# Reading a Minibinder's Contacts with a DUF3293 Domain Protein

What does the binder see when it settles on its target? It sees a surface crowded with arginines, with a few greasy side chains and glycines set among them. Strands supply much of this surface, and helices and loops supply the rest. The target is a DUF3293 domain-containing protein from Xanthomonadales, and the binder is a small single-chain protein, a minibinder. Every structure and every outcome discussed here is calculated, and nothing has been measured at the bench.

Target sequence: MPSPSQLLDLYRETSYDVRLPGGTRSSLRIGKPVPEFLRLWGRRDWPLLFISACNPHSKQLSADDNHDRTRTLLSRLDRSRLRRLVGVGRLANQAWRETSFLVAGLSLESADRLAVEFGQNAIVVAVNPLSTRLRLYRNEWRTRIDNDADIMWTGR

Starting binder sequence: MKREEADSKVAVDADDGKRYYGYIYYDEDFDDVHVDVYDEDDELLNPFLADSIEEAEEEFRRKFRR

Computed backbone of the complex, before any changes:
């Protein structure tokens, strides 16, 4: 199992691709501005949140289990009636893919509850167009990871 | 992919008096079916996911049922 520091490096290297109508992609990256299309799509309904239900605690689940978790998350997001798109987290040169959703305007409090419910170590957040940050839920990692402007800690 | 290249297309006259369009695609990267949704003013609405094209058509009609 990767260390917290190794997992953080993977999150920084991950491309958080958002599927646009017709199948083209626009991507978020930790530490980078929000791409223009996604900024305009969000219509200033900050924050923009990129969230998955897959692989809780970074443990690989079966495709069927992740499919069911993804549909459960989608159903929860639909109740909010907030704008959303489908996304995928992926790493360069790897087959690994994690179905996700980009959501506009879900409060961070609500996002935190969803992320914890689905056992996620982190979500990707932009509270404005200037910087995309990683929001971490594993507070015990705080002593094992250097402070970084691209990381948001929850609680404490 | 352009709308004309969709694997299936559906449209419903909804209870709110508006017409909605669904463009249904199999996405082999996800091994899953995606539905792009537009209203009659060509505004992009939230997409669906489904397990099959038939399920996507049924869910689209159900969501916008008359």
């Amino acid at each position: 199992m990767p260390s917290p520091s190794q997992l953080l490096d993977l999150y920084r290297e991950t491309s958080y691709d958002v599927r646009l109508p017709g199948g083209t992609r626009s991507s978020l990256r930790i530490g980078k501005p929000v791409p223009e299309f996604l900024r305009l799509w969000g219509r200033r309904d900050w924050p923009l949140l990129f969230i998955s239900a897959c692989n809780p605690h970074s443990k690989q689940l079966s495709a069927d289990d992740n499919h069911d978790r993804t549909r459960t998350l989608l159903s929860r997001l639909d109740r909010s009636r907030l704008r959303r798109l489908v996304g995928v987290g992926r790493l360069a040169n790897q087959a690994w893919r994690e179905t996700s959703f980009l959501v506009a305007g879900l409060s961070l409090e609500s996002a935190d509850r969803l992320a914890v419910e689905f056992g996620q170590n982190a979500i990707v957040v932009a509270v404005n167009p200037l910087s995309t940050r990683l929001r971490l839920y594993r507070n015990e990692w705080r002593t094992r990871i250097d402070n970084d402007a691209d990381i948001m800690w929850t609680g404490r | 992919m352009k709308r004309e290249e969709a694997d299936s297309k559906v449209a419903v006259d909804a209870d709110d008096g508006k017409r909605y369009y669904g463009y249904i695609y199999y996405d082999e990267d996800f091994d899953d079916v995606h539905v792009d949704v537009y209203d009659e003013d060509d505004e992009l609405l939230n997409p669906f996911l489904a397990d099959s094209i038939e399920e996507a058509e049924e869910e689209f009609r159900r969501k916008f049922r008359r």

How does the starting binder meet that surface? Largely with acids. In the model, binder Asp27 and Asp36 pair with target Arg19, Asp29 with Arg25, Asp32 and Asp51 with Arg71, and Glu43 with Arg43. Between these salt bridges sit nonpolar contacts: binder Leu49, for instance, lies against target Leu74, Val86 and Phe101. The starting binder is our first reference. A variant predicted to bind better replaces it; otherwise the reference stays.

## p.Phe30Ile

Evaluate the effect of p.Phe30Ile, a loop substitution, on the affinity of the binder for the target.

Result: predicted affinity increases, so Ile30 is carried forward. In the reference, binder Phe30 rests on target Gly87, Val88 and Thr99. Ile30 keeps Val88 and Thr99 but gives up Gly87. Elsewhere, binder Lys2 now touches target Gly22, while Asp36 loses its salt bridge with Arg19. A likely reason is that a smaller, nonaromatic side chain suits this small patch better.

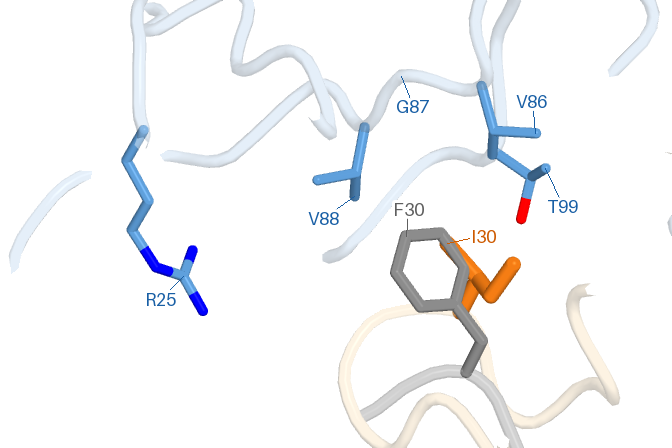
Close-up of p.Phe30Ile, with the old side chain in gray, the new one in orange, and the target's Arg25, Val86, Gly87, Val88 and Thr99 in blue. Throughout, dashed lines are the polar contacts of just the one model drawn; some don't hold up in repeat predictions, and the text doesn't count them.

## p.Asp32Phe

Up, down or flat: where does predicted binding go after p.Asp32Phe, on a binder strand?

Result: down, and by a large margin; the reference keeps Asp32. That aspartate forms a salt bridge with target Arg71. Phe32 lies against His67, Thr70, Arg71 and Thr99, so it touches more residues yet pairs with no charge. The binder's Met1 and Lys2 also lose their contacts with target Leu20 and Gly22. The inference is that contact area here does not make up for a lost negative charge beside an arginine.

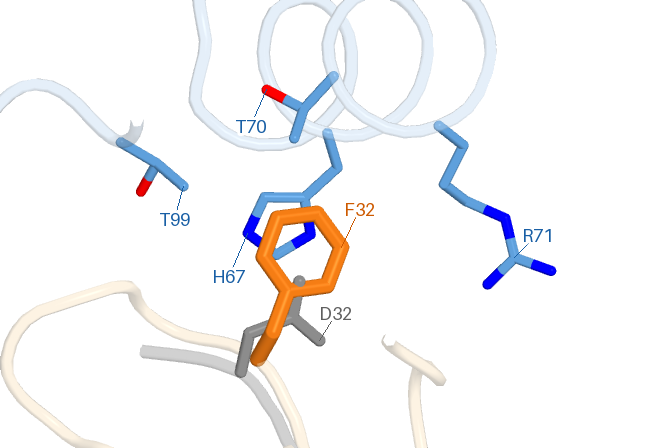
Close-up of p.Asp32Phe with the target's His67, Thr70, Arg71 and Thr99.

## p.Lys2Ser

When comparing with the reference, does the p.Lys2Ser variant, changed near the start of the chain, have improved binding to the target?

Result: no, predicted binding declines, and Lys2 stays. The lysine packs against target Gly22, whereas Ser2 holds no lasting contact with the target. Neighboring Met1 also loses its backbone hydrogen bonds with Leu20 and Gly22. Serine is probably too small to cover the glycine, though the changes at Met1 may contribute as well.

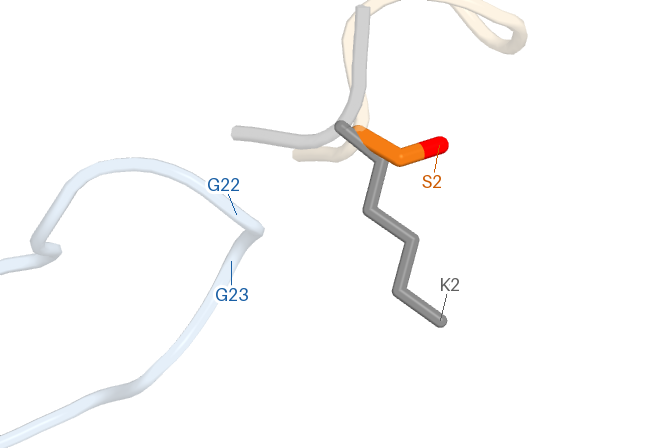
Close-up of p.Lys2Ser with the target's Gly22 and Gly23.

## p.Glu59Asp

Evaluate the effect of p.Glu59Asp, a substitution in the binder's helix, on its affinity for the target.

Result: predicted affinity decreases greatly, and Glu59 is retained. Glu59 has no lasting target contact to lose, and the model cannot place the variant reliably, so there are no new contacts to read. Both side chains are acidic, so charge is not the difference. Aspartate is shorter, which may disturb the binder itself, but the contacts cannot confirm it.

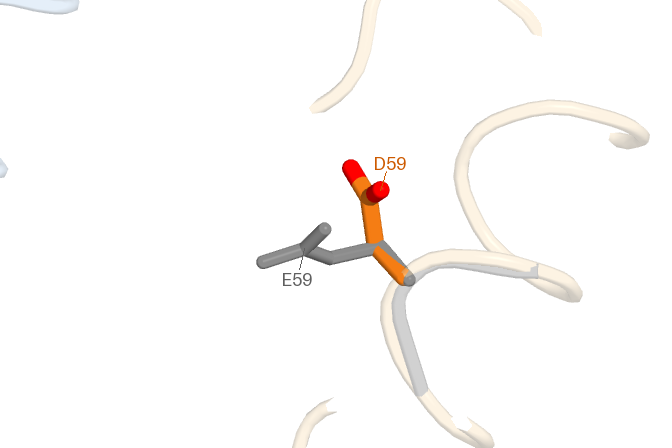
Close-up of p.Glu59Asp, the variant laid onto the earlier design's pose, with no target residue close enough to be drawn.

## p.Lys63Arg

Up, down or flat: what happens to predicted binding after p.Lys63Arg, further along the same helix?

Result: up, and Arg63 joins Ile30 in the reference. Lysine and arginine both form a salt bridge with target Asp78. Arg63 also comes close to target Arg84, a like charge that should be mildly unfavorable. The positive charge is kept, then, but the contacts do not show why arginine is preferred over lysine.

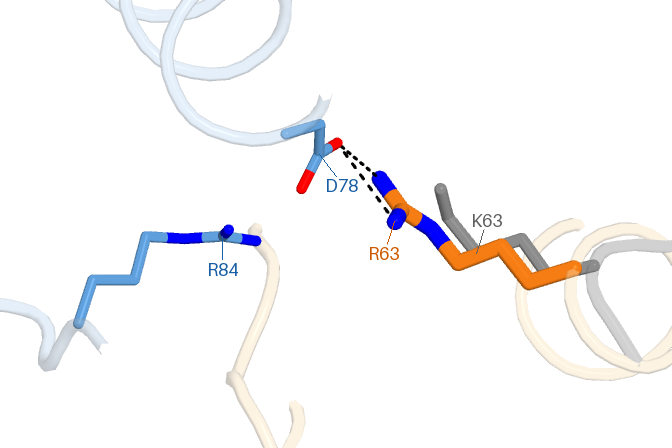
Close-up of p.Lys63Arg with the target's Asp78 and Arg84.

## p.Pro47Asp

When comparing with the reference, is binding improved in the p.Pro47Asp variant, which changes a loop?

Result: yes, predicted binding improves, and Asp47 is carried forward with Ile30 and Arg63. Pro47 offers a backbone hydrogen bond to target Arg84 and packs on Arg84, Leu85 and Val86. Asp47 keeps that hydrogen bond and the packing on Leu85 and Val86. It adds a salt bridge with Arg84 and a side-chain hydrogen bond to the backbone of Val86. Asp27 loses its salt bridge with Arg19, so the gain is not free. The new acid-arginine pairing is the likeliest benefit.

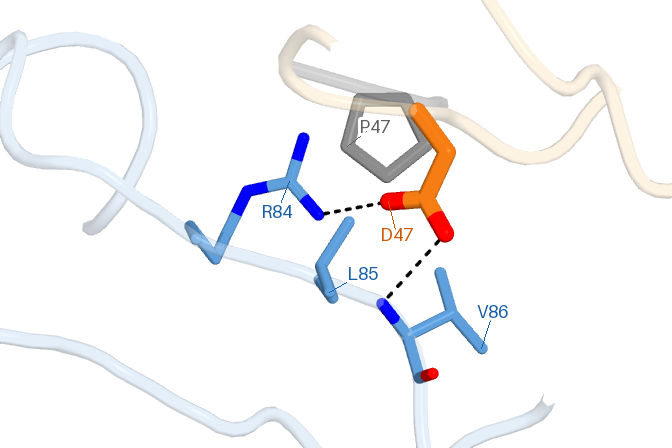
Close-up of p.Pro47Asp with the target's Arg84, Leu85 and Val86.

## p.Tyr25Phe

Evaluate the effect of p.Tyr25Phe, a strand substitution that removes one hydroxyl, on the affinity of the binder for the target.

Result: predicted affinity decreases, and Tyr25 stays. Neither ring makes a lasting contact with the target. The differences appear elsewhere: binder Asp29 loses its salt bridge with target Arg97, Leu44 no longer packs on Leu85, and Asn46 loses a hydrogen bond to the backbone of Leu82. The lost hydroxyl may matter indirectly, but no contact at position 25 explains the result.

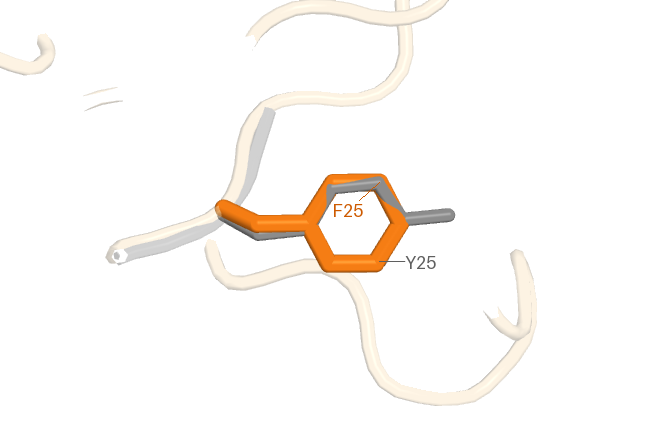
Close-up of p.Tyr25Phe, with no target residue close enough to be drawn.

## p.Phe64Tyr

Up, down or flat: how does predicted binding respond to p.Phe64Tyr, which adds a hydroxyl near the end of the chain?

Result: down, by a large margin, and Phe64 remains. Neither side chain has a lasting target contact, and the only recorded change is a gain, binder Leu49 packing on target Phe101. The interface therefore does not account for the loss. Perhaps the added polar group is unwelcome within the binder, but that is only a guess.

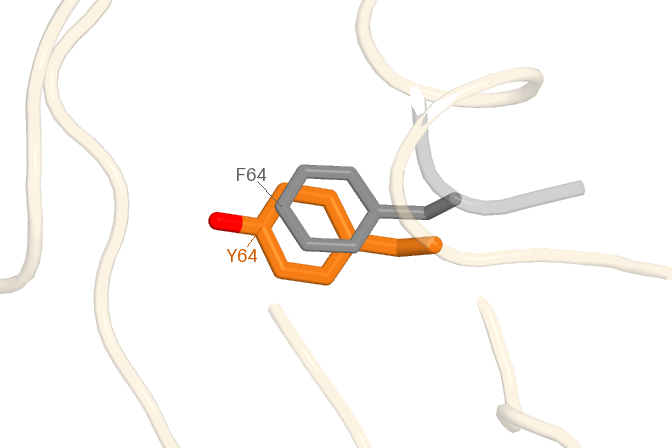
Close-up of p.Phe64Tyr, with no target residue close enough to be drawn.

## p.Asp36Glu

When comparing with the reference, does p.Asp36Glu, which lengthens an acid on a strand, improve binding to the target?

Result: no, predicted binding declines sharply, and Asp36 is kept. In the current reference, Asp36 has no lasting target contact; Glu36 only grazes Arg19. Meanwhile Asp47 loses its salt bridge with Arg84, Leu49 loses Leu74, and Met1 loses its backbone bond with Leu20. Since the charge is unchanged, the extra length is the likelier culprit.

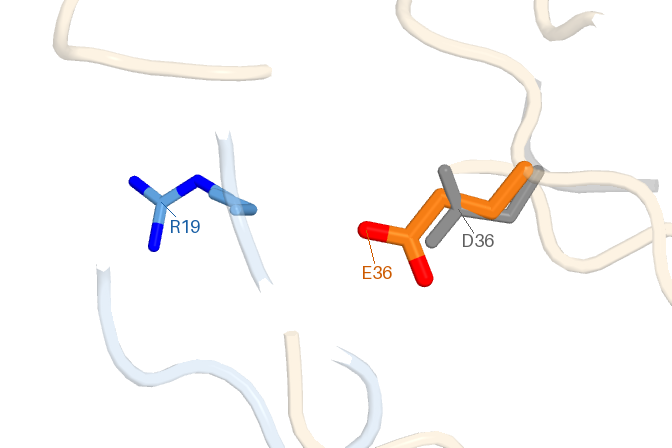
Close-up of p.Asp36Glu with the target's Arg19.

## p.Lys2Pro

Evaluate the effect of p.Lys2Pro, a second substitution at position 2, on the affinity of the binder for the target.

Result: no discernible effect on predicted affinity, so the reference keeps Lys2. The lysine packs on target Gly22, and Pro2 covers both Gly22 and Gly23. Met1 loses its backbone hydrogen bond with Leu20. Set beside the serine variant, this suggests that covering the glycines matters more here than carrying a positive charge.

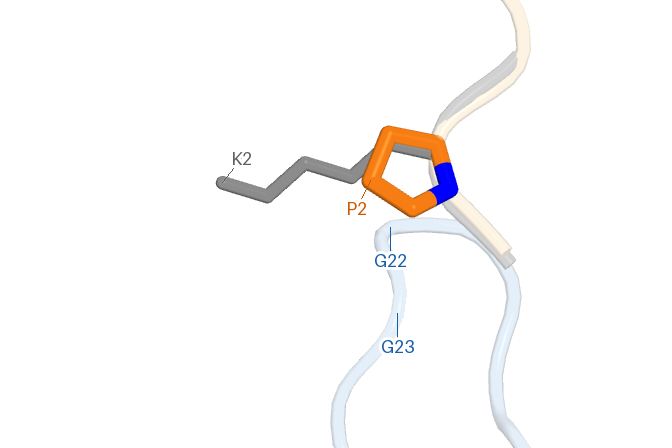
Close-up of p.Lys2Pro with the target's Gly22 and Gly23.

## p.Asp47Thr

Up, down or flat: where does predicted binding go after p.Asp47Thr, in the loop that previously held proline?

Result: down, and Asp47 stays. Thr47 still hydrogen-bonds with Arg84 through its backbone, still reaches the backbone of Val86 with its side chain, and still packs on Leu85. It loses the salt bridge with Arg84 and the packing on Val86. Contacts made by Asp29 and Asn46 also thin out. The missing negative charge is a reasonable explanation, though not the only change.

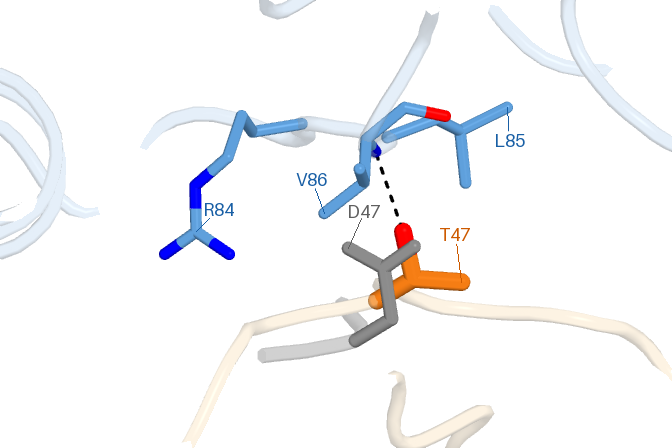
Close-up of p.Asp47Thr with the target's Arg84, Leu85 and Val86.

## p.Leu49Met

When comparing with the reference, does the p.Leu49Met variant, with one nonpolar side chain replacing another on a strand, bind the target better?

Result: no, predicted binding falls by a large margin, and Leu49 remains. Leucine packs on target Arg71, Leu74 and Val86. Methionine keeps Arg71 and Val86 and adds Thr70 and Phe101, but loses Leu74. Glu43 also loses its salt bridge with Arg43. Both residues are nonpolar, so shape, not polarity, is the probable issue.

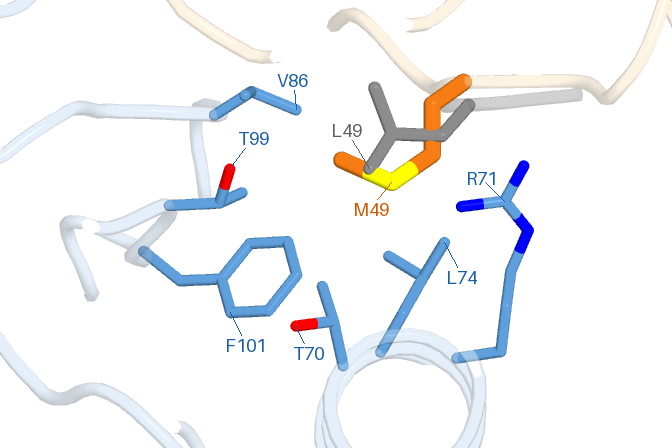
Close-up of p.Leu49Met with the target's Thr70, Arg71, Leu74, Val86, Thr99 and Phe101.

## p.Arg63Gln

Evaluate the effect of p.Arg63Gln, which returns to the helix and removes a charge, on the affinity of the binder for the target.

Result: predicted affinity decreases greatly, and Arg63 is retained. Arg63 forms a salt bridge with target Asp78. For Gln63 the model finds no dependable placement, so its contacts cannot be read. Glutamine is polar but uncharged, and losing the pairing with Asp78 is the plausible reason.

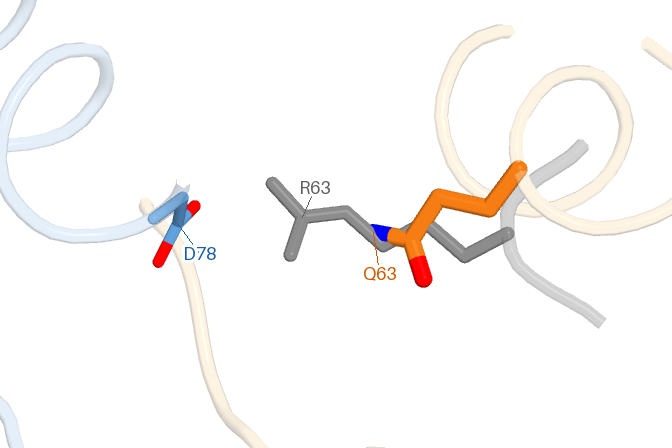
Close-up of p.Arg63Gln with the target's Asp78.

## p.Asp29Ala

Up, down or flat: what becomes of predicted binding after p.Asp29Ala, in a loop?

Result: down, by a large margin, and Asp29 stays. In the reference this one aspartate forms salt bridges with four target arginines: Arg19, Arg25, Arg90 and Arg97. Ala29 merely brushes Arg25, Val88 and Arg97. Binder Tyr25 and Asp27 pick up contacts with Arg19, but these evidently do not compensate. The likely cause is a cluster of positive charges left without its shared acidic partner.

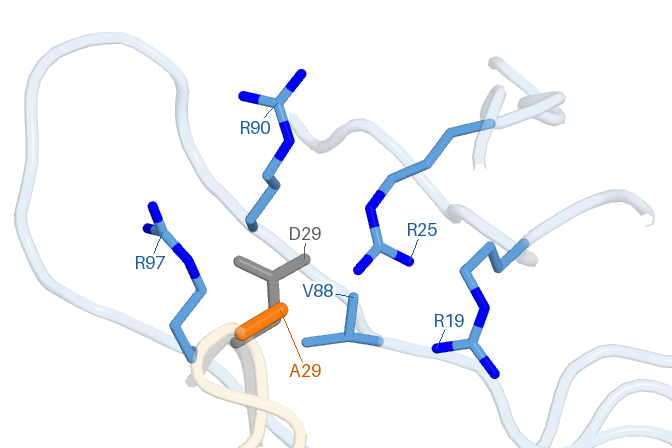
Close-up of p.Asp29Ala with the target's Arg19, Arg25, Val88, Arg90 and Arg97.

## p.Arg63Asn

When comparing with the reference, does p.Arg63Asn, a shorter uncharged replacement at position 63, improve binding to the target?

Result: no, predicted binding declines sharply, and Arg63 stays. The salt bridge with target Asp78 again has no charged partner on the binder, and again the model gives no trustworthy placement. Asparagine and glutamine differ in length but share a lack of charge, which fits the view that a positive charge is needed here.

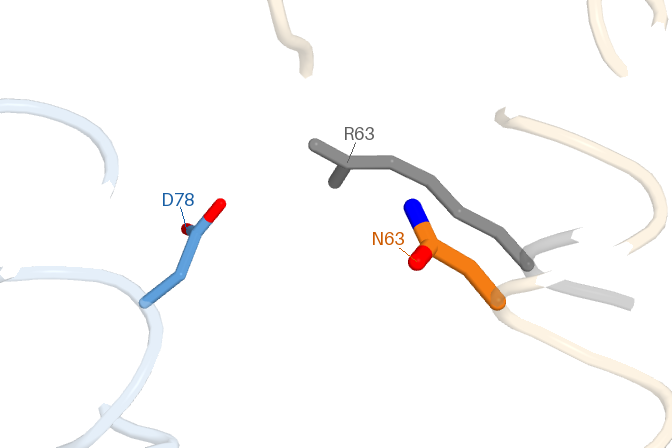
Close-up of p.Arg63Asn with the target's Asp78.

## p.Glu43Gly

Evaluate the effect of p.Glu43Gly, which strips a loop residue of its side chain, on the affinity of the binder for the target.

Result: no discernible effect on predicted affinity, and the reference keeps Glu43. Glutamate forms a salt bridge with target Arg43; Gly43 has no lasting contact. Met1 also loses its backbone bond with Leu20. This particular salt bridge seems to contribute little, a reminder that not every charge pair carries equal weight.

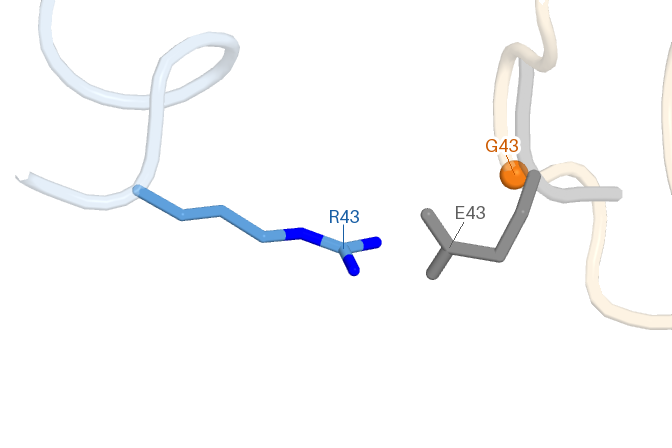
Close-up of p.Glu43Gly with the target's Arg43.

## The Final Design

Which binder is left standing? The best design carries p.Phe30Ile, p.Lys63Arg and p.Pro47Asp, and its predicted binding is far better than that of the starting binder.

Final binder sequence: MKREEADSKVAVDADDGKRYYGYIYYDEDIDDVHVDVYDEDDELLNDFLADSIEEAEEEFRRRFRR

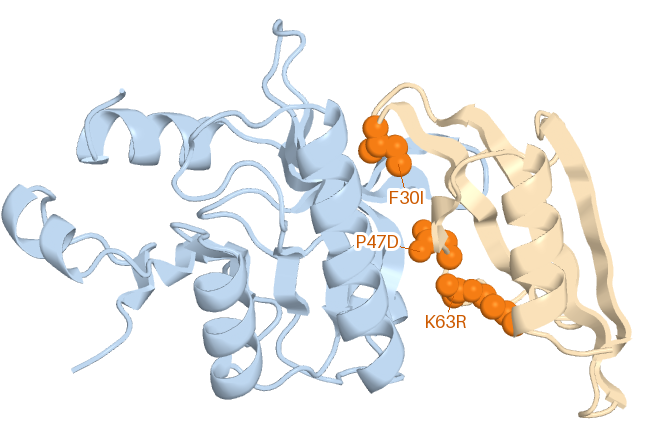
The whole final complex, with the target in pale blue, the binder in pale orange, and the side chains that differ from the start as orange spheres.

## What This Target Wants from a Binder

What do the predictions favor? Above all, well-placed acids facing the target's arginines. Aspartate is favored at binder position 29, amid Arg19, Arg25, Arg90 and Arg97, and at position 32, opposite Arg71. At position 47, aspartate is preferred to both proline and threonine, probably for its pairing with Arg84. Yet an acid is not valuable everywhere: Glu43 can become glycine at no predicted cost.

Position 63 asks for the opposite charge. Facing Asp78, arginine is favored over lysine, and both uncharged replacements fare far worse.

Nonpolar positions look sensitive to shape. Isoleucine is favored over phenylalanine at position 30, beside Val88 and Thr99, and leucine over methionine at position 49, beside Arg71, Leu74 and Val86. At position 2, lysine and proline, which both cover Gly22, are predicted to do equally well, while serine does worse.

What is best avoided? Trading a paired charge at positions 29, 32 or 63 for a neutral side chain, and assuming that residues away from the target are free to change. Small substitutions at Tyr25, Asp36, Glu59 and Phe64 all lower predicted binding, for reasons the contacts do not settle.